Student: The target is a bacterial Ig-like domain-containing protein from Paenibacillus dendritiformis, possibly a single domain of it. The site spans its N-terminal stretch and nearby strands and loops.

Target sequence: MTDTLLVPLFVPPNEVNARLAVNSPPEGSHRTALTLYNAGPADLQLGYGYDLYRAENENWVPVPFTQAVPAVGIHIEPGGTFDETITLPRGLESGRYRVVKRFSAFLSDKVVDLAADFEIQ

Starting minibinder: SLQDWLIVNVDPGSEEPLSEEEKERIREKIKEVARRYVEENPYTFDAERLKKLIIEALKEEFPGVKVEEISFDFNAGEGDEESVRRKVKNR

Modelled complex:
């Protein structure tokens, strides 16, 4: 006899206490807003690039694309916000997507990734 | 916000069904394993790796219980358990 167990999968809080948000783009648009809020006590450093994944059945599948990322660091003070308009690859299929941004706390070798989801209609 | 769910089908390994207490213990262990995995892998989610970790943990702590299937529901717009149970029942 088989029992079905339902278990919620929670995304844990990040160690640096930062929050990433990405808007679902307007229909027909390849551009959308990304916001990073630094609620923690450490300065954060990041670049403009991002990684993209698509939910396919039971997996997050990398979406390969070419991006030109400036060799420029972004610094966010505690309590600060960073906003950017990101350009998504053209021709994305409808579905649930995940943006991953990689950053570090200032003067730290520790790399932290944050993810935020959006949808393509 | 969207809520992700693990759906784990288990066989008690005997003719007796699992008690509600046993099911809760199994759920708590799965939750612990999943939480630990995501904490260590926040930017890359490998469903096959997590399934293996869950199976190994359940075999160790509940050796009589057999895991028949593990699947995910990433499209739980409402995010509550009742809606997920309804989807599983109708699949």
């Amino acid at each position: 006899m088989t029992d079905t167990l339902l278990v919620p999968l929670f995304v844990p809080p990040n160690e640096v206490n930062a929050r990433l948000a990405v808007n679902s783009p307007p229909e027909g648009s390849h551009r959308t807003a990304l916001t990073l809020y630094n609620a923690g006590p450490a300065d954060l450093q990041l670049g403009y690039g991002y990684d993209l994944y698509r939910a396919e059945n039971e997996n997050w599948v990398p979406v390969p694309f070419t991006q030109a990322v400036p060799a420029v660091g972004i610094h966010i003070e505690p309590g600060g916000t960073f906003d950017e308009t990101i350009t998504l690859p053209r021709g994305l299929e409808s579905g649930r997507y995940r943006v991953v941004k990689r950053f570090s706390a200032f003067l730290s070798d520790k790399v932290v990734d944050l993810a935020a989801d959006f949808e393509i209609q | 916000s969207l809520q992700d769910w693990l759906i784990v089908n288990v066989d008690p390994g005997s003719e007796e069904p699992l008690s509600e207490e046993e099911k809760e213990r199994i759920r708590e262990k799965i939750k612990e394993v999943a939480r630990r995995y995501v904490e260590e892998n926040p930017y890359t989610f490998d469903a096959e790796r997590l399934k293996k970790l869950i199976i190994e943990a359940l075999k160790e702590e509940f050796p009589g219980v057999k895991v028949e299937e593990i699947s995910f529901d990433f499209n739980a717009g409402e995010g509550d358990e009742e809606s997920v149970r309804r989807k599983v029942k109708n699949r």

Tutor: Every structure and binding outcome here is a computational estimate, not a measurement. The starting binder has no reliably predicted placement on the target.

Student: What does p.Asn9Thr + p.Glu28Lys do to the binder?

Tutor: Predicted binding is about the same. With these replacements in strand 1 and helix 1, the placement remains too uncertain to interpret contacts. The start remains the working design.

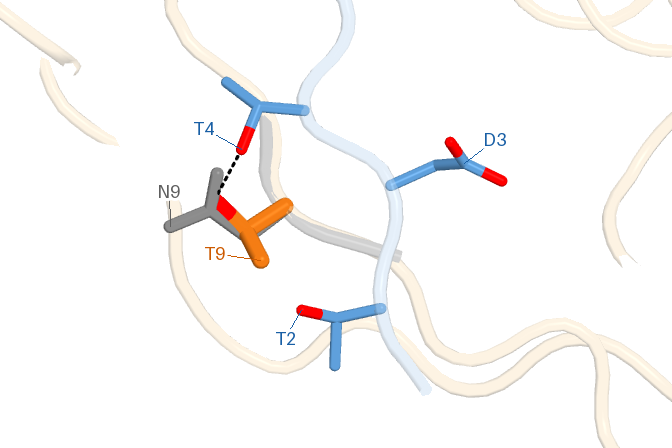
Binder p.Asn9Thr, old side chain gray and new orange, with target Thr2, Asp3 and Thr4 in blue. Dashes in these pictures mark polar contacts in a single prediction; some don't hold up in repeat predictions, and the text doesn't count them.

Student: And p.Pro12Val + p.Ala76Arg?

Tutor: This mutant is expected to enhance affinity and becomes the working design. A definite pose appears: Val12 in strand 1 pairs its backbone with target Met1, while Arg76 in strand 2 touches target Leu107 and hydrogen-bonds to the target's Ser108 backbone. Valine supplies the backbone NH that proline lacks, possibly helping strand pairing, but neither replacement is isolated.

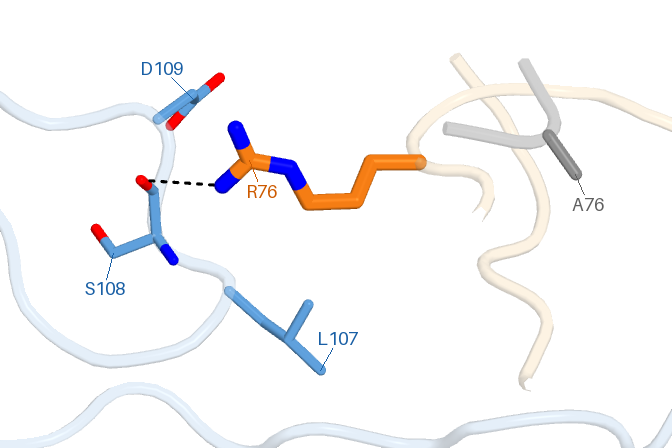
Binder p.Ala76Arg with target Leu107, Ser108 and Asp109.

Student: How about p.Trp5Phe + p.Asp11Lys + p.Lys31Arg + p.Tyr43Val?

Tutor: It scores about level with the working design, which stays. In a different pose, Phe5 meets target Phe10 instead of Leu6 through Pro8, Lys11 loses a hydrogen bond to target Thr2, and Val43 makes only glancing contacts. Why these losses cost nothing is unclear.

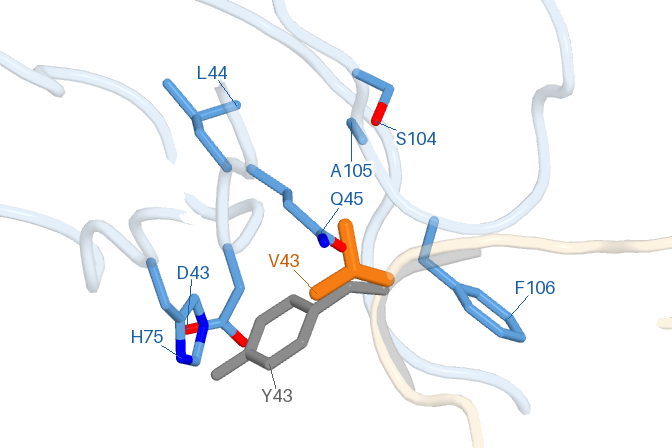
Binder p.Tyr43Val with target Asp43 and Phe106.

Student: What about p.Ile26Val + p.Arg27His, in helix 1?

Tutor: Predicted affinity is essentially unchanged, so neither is kept. The shorter Val26 leaves target Met1, and His27 hydrogen-bonds to target Asp3 where arginine made a salt bridge. Binder Lys23 takes over that bridge, perhaps compensating.

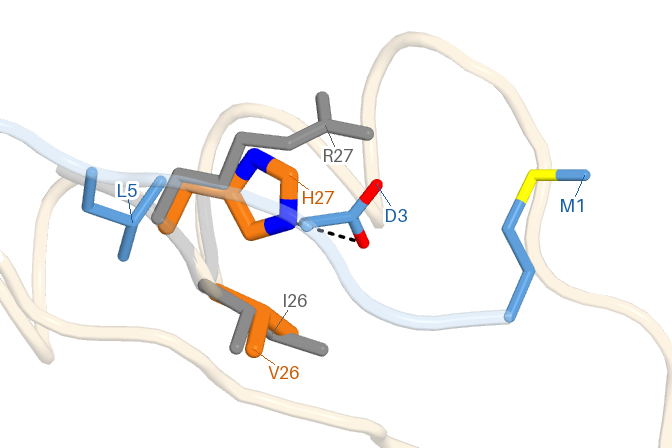
Binder p.Ile26Val + p.Arg27His with target Met1, Asp3 and Leu5.

Student: And p.Tyr43Pro + p.Asn75Leu + p.Gly77Ala + p.Lys87Phe?

Tutor: Predicted binding is much stronger, making this the working design. The pose shifts. In helix 3, where lysine had no lasting contact, Phe87 nestles against target Tyr53, Trp60, Arg98 and Val100, a patch suited to an aromatic ring. Leu75 gains target Asp113, Ala77 grazes the surface, and Pro43 makes backbone hydrogen bonds with target Asn14 as its loop neighbours gain contacts. No replacement can take sole credit.

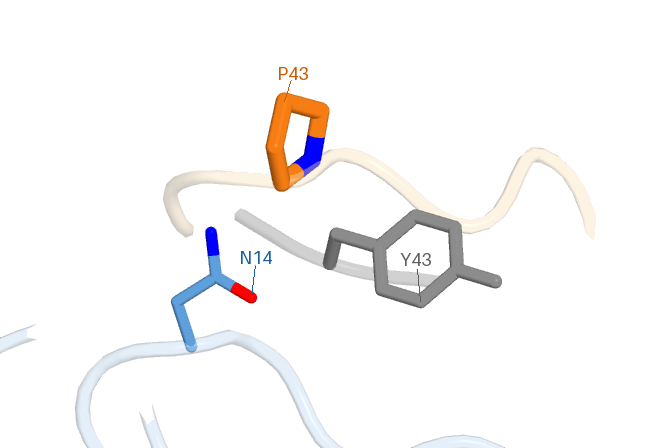
Binder p.Tyr43Pro with target Asn14.

Student: What follows from p.Ala77Leu + p.Phe87Tyr?

Tutor: The pair is predicted to impair binding severely and is dropped. Both positions lose their target contacts. Tyrosine's hydroxyl may be hard to bury in the aromatic patch, or leucine may be too bulky.

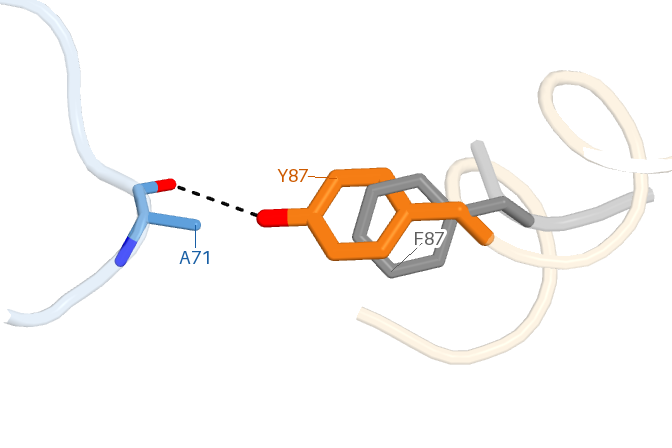
Binder p.Phe87Tyr with target Ala71.

Student: And p.Asn9Ser + p.Thr44Phe + p.Phe74Tyr + p.Asn90Ala?

Tutor: This scores far below the working design. Tyr74 in strand 2 retains target Leu9, Val16 and Val112, but brings a polar group to that nonpolar cluster. Phe44 only grazes target Glu15, and binder Pro43 loses its bonds to target Asn14. Either region could be responsible.

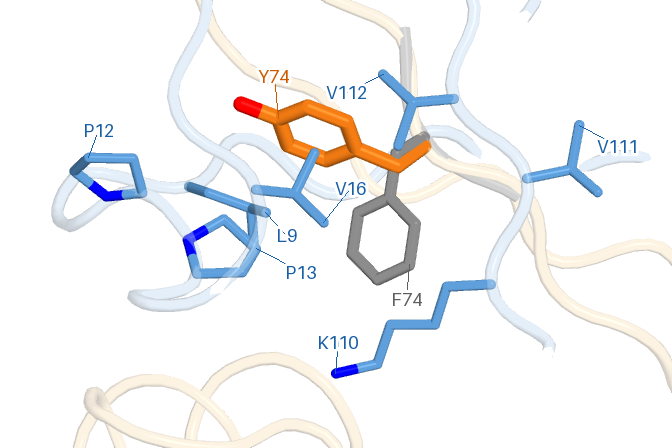
Binder p.Phe74Tyr with target Leu9, Pro13, Val16 and Val112.

Student: How does p.Pro43Glu + p.Arg91Ala fare?

Tutor: Predicted affinity is much lower. Glu43 still bonds to target Asn14, but neighbouring loop contacts vanish, perhaps because proline's rigidity is gone. At the binder's C-terminus, Ala91 cannot keep arginine's salt bridge to target Asp113.

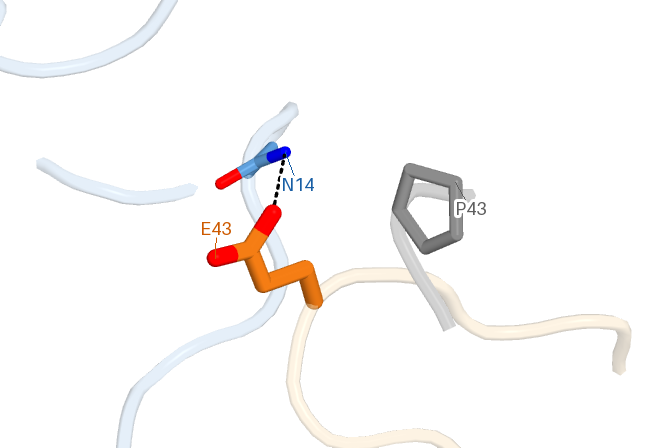
Binder p.Pro43Glu with target Asn14.

Student: What about p.Trp5Tyr + p.Lys31Arg + p.Ile55Leu + p.Val84Leu?

Tutor: It is expected to reduce affinity sharply. Tyr5 and Arg31 both lose target Val7, and Leu84 merely brushes target Leu6, where valine fitted closely. Position 55 stays outside the interface. Looser packing around the target's N-terminal strand is a plausible cause.

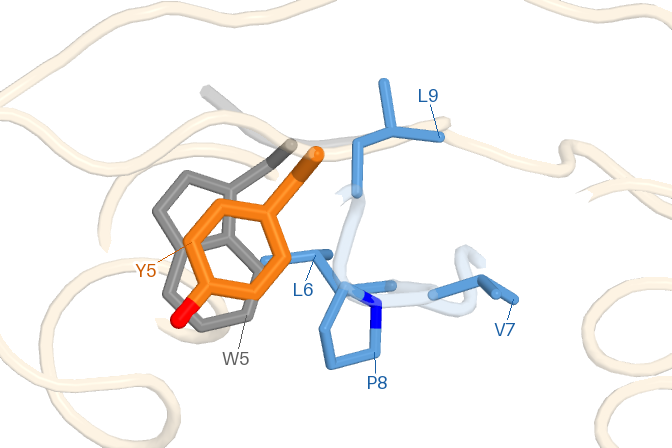
Binder p.Trp5Tyr with target Leu6 through Leu9.

Student: And p.Leu6Ile + p.Ala77Ile?

Tutor: Predicted binding is far weaker. Ile6 in strand 1 keeps the backbone bond to target Val7 but stops packing against it, suggesting that branching matters. Ile77 sits more closely against target Arg98 and Ala115, yet the binder's loop loses contacts.

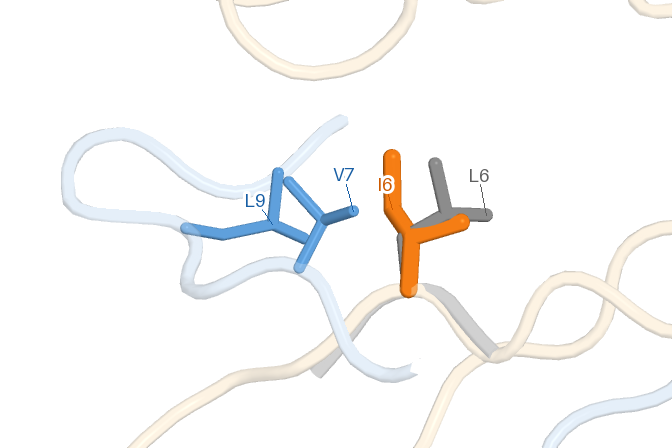
Binder p.Leu6Ile with target Val7 and Leu9.

Student: What happens with p.Val8Trp + p.Arg27Met?

Tutor: The mutant scores far below the working design and cannot be placed reliably. Val8 was backbone-paired with target Leu5, and Arg27 formed a salt bridge with target Asp3. Tryptophan may crowd the paired strands, while methionine removes the charge.

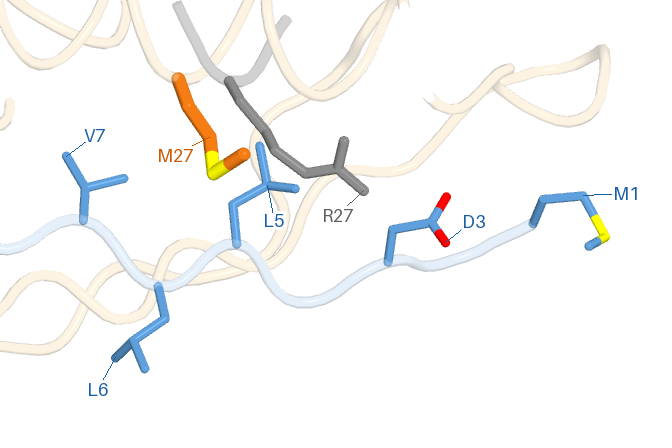
Binder p.Arg27Met with target Met1, Asp3 and Leu5.

Student: And p.Asp4Ala + p.Ile7Val, in strand 1?

Tutor: Predicted affinity is far lower, which the local contacts hardly explain. Ala4 retains the backbone bond to target Leu9, and position 7 remains peripheral. Elsewhere, binder Lys31 and Asn41 lose target Val7 and Val11, respectively.

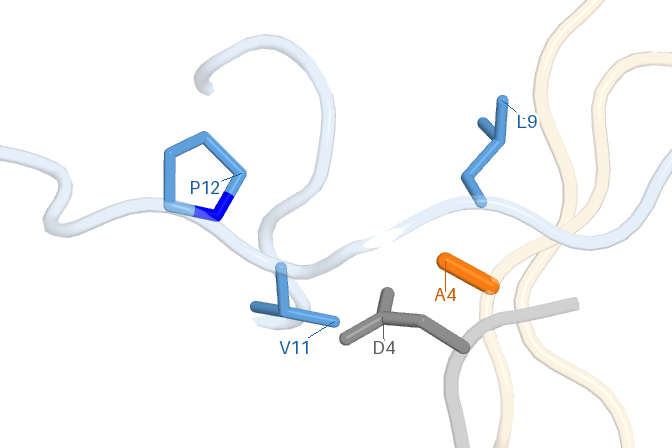
Binder p.Asp4Ala with target Leu9, Val11 and Pro12.

Student: How about p.Leu2Phe + p.Leu6Phe + p.Leu75Ile + p.Glu78Arg?

Tutor: This is predicted to impair binding greatly. The pose shifts, Phe6 loses side-chain contact with target Val7, and the other replaced residues disengage. Glu78 had a backbone bond to target Arg98, which might repel an incoming arginine.

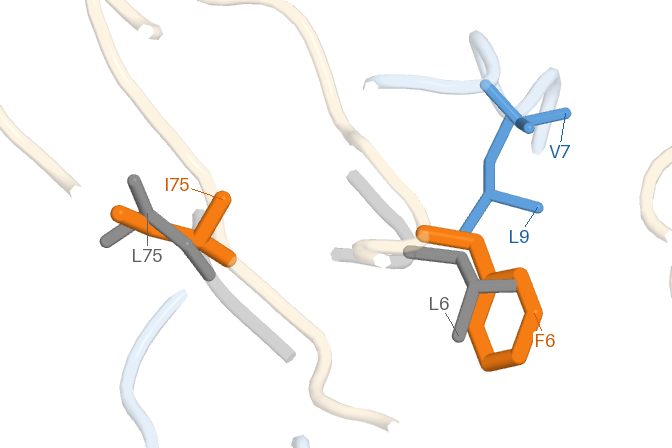
Binder p.Leu6Phe + p.Leu75Ile with target Val7 and Leu9.

Student: What of p.Asn41Ser + p.Phe45Gln, in the loop?

Tutor: Predicted binding is much weaker. Ser41 no longer reaches target Val11, and Gln45 loses the ring's contact with target Pro13. Binder Pro43 also releases target Asn14, suggesting that these loop residues support one another.

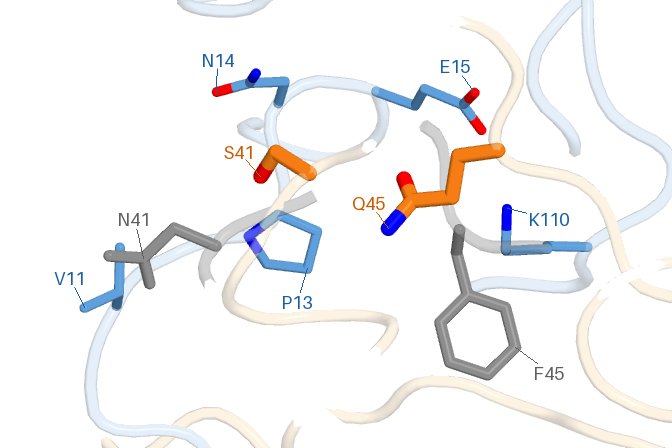
Binder p.Asn41Ser + p.Phe45Gln with target Val11, Pro13, Glu15 and Lys110.

Student: And p.Val38Leu + p.Phe74Trp?

Tutor: Together they are expected to reduce affinity greatly. Leu38 in helix 1 still meets target Leu9, while Trp74 trades target Val16 for Pro13, which binder Phe45 loses. The added bulk may displace the loop.

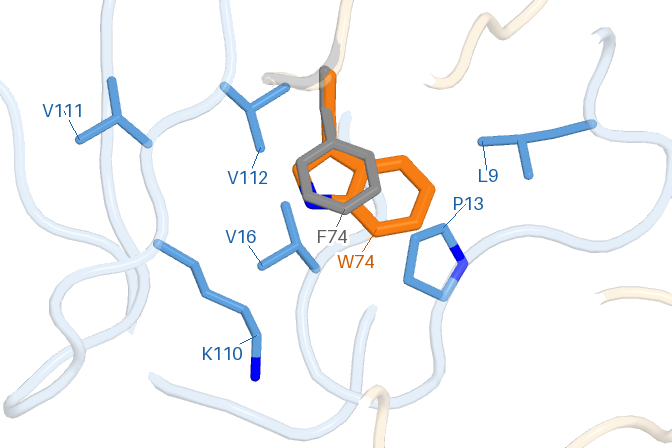
Binder p.Phe74Trp with target Leu9, Pro13, Val16 and Val112.

Student: What does p.Leu6His + p.Lys89Gln do?

Tutor: It scores far below the working design, with no dependable pose. Polar histidine probably suits target Val7 and Leu9 less well than leucine, and glutamine cannot reproduce lysine's salt bridge to target Asp3.

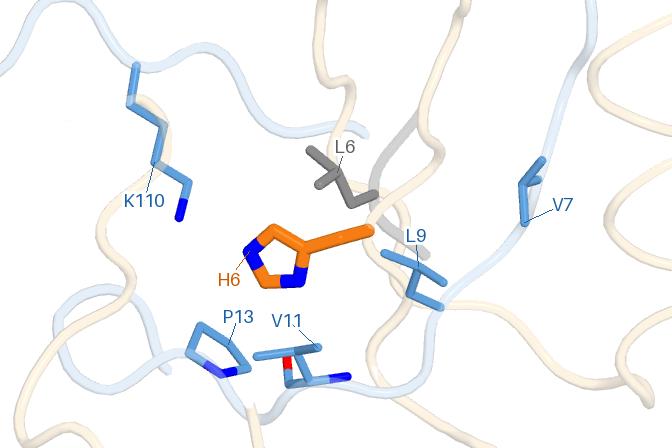
Binder p.Leu6His with target Val7 and Leu9.

Student: And p.Asp4Asn + p.Lys23Ile?

Tutor: This mutant is predicted to improve binding and becomes the working design. Asn4 keeps the backbone bond to target Leu9 and adds contact with target Pro12. Ile23 rests against target Met1, as lysine did, and binder Arg85 replaces Lys89 in bridging to target Asp3. Uncharged residues may better suit the nonpolar surroundings of both replacements, though their effects cannot be separated.

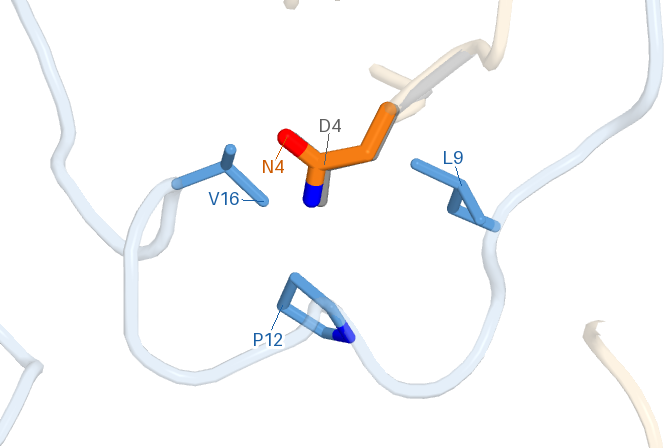
Binder p.Asp4Asn with target Leu9, Pro12 and Val16.

Student: What about p.Gln3Ile + p.Asp11Ser + p.Glu78Arg + p.Phe87Leu?

Tutor: Predicted affinity is much lower, so the working design stays. The pose shifts, Ile3 loses glutamine's hydrogen bond to target Leu9, Arg78 disengages, and Leu87 leaves the aromatic patch. A new bond from Ser11 to target Thr2 apparently cannot compensate.

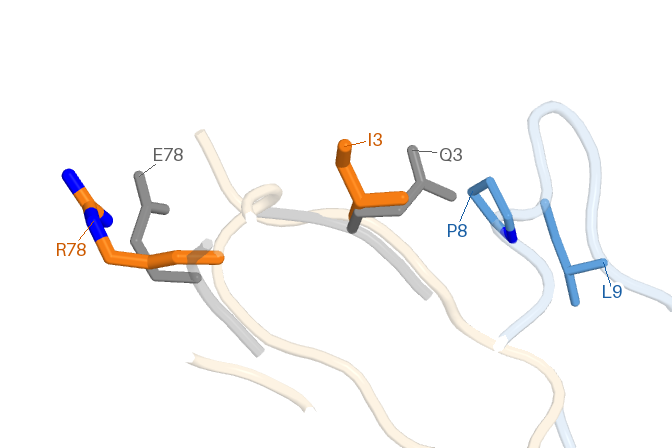
Binder p.Gln3Ile + p.Glu78Arg with target Pro8 and Leu9.

Student: Which design comes out best?

Tutor: The one carrying p.Asp4Asn + p.Pro12Val + p.Lys23Ile + p.Tyr43Pro + p.Asn75Leu + p.Ala76Arg + p.Gly77Ala + p.Lys87Phe. Its predicted binding is far stronger than the start's, with a confidently modelled interface.

Its sequence: SLQNWLIVNVDVGSEEPLSEEEIERIREKIKEVARRYVEENPPTFDAERLKKLIIEALKEEFPGVKVEEISFDFLRAEGDEESVRRFVKNR

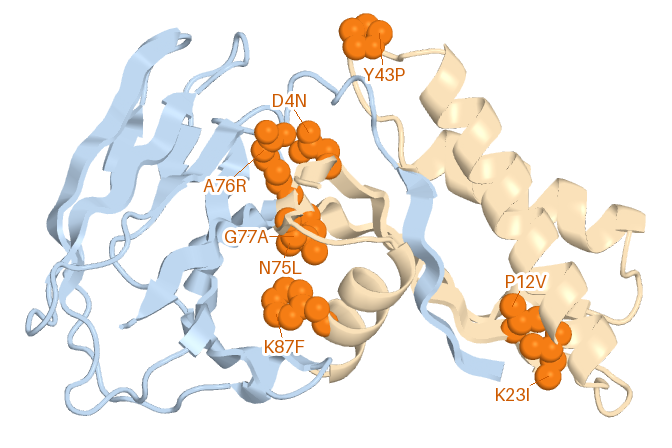
The final complex, target pale blue and binder pale orange, with side chains that differ from the start as orange spheres.

Student: So what does this target want from a binder?

Tutor: The predictions favor backbone pairing on two fronts: binder strand 1 along target Met1 through Leu9, and binder Phe74 and Arg76 along target Asp113 and Ala115. Closely fitted nonpolar side chains surround these strands: Trp5 and Leu6 by target Val7, Phe74 among target Leu9, Val16 and Val112, and Phe87 against target Tyr53 and Trp60.

They also favor a loop with Asn41, rigid Pro43 and aromatic Phe45, uncharged Asn4 and Ile23, and binder arginines facing target Asp3 and Asp113. They disfavor polar or reshaped side chains at binder positions 6, 74 and 87, arginine at 78, and changes that loosen the loop. Because replacements come in groups, each single-position preference remains an inference.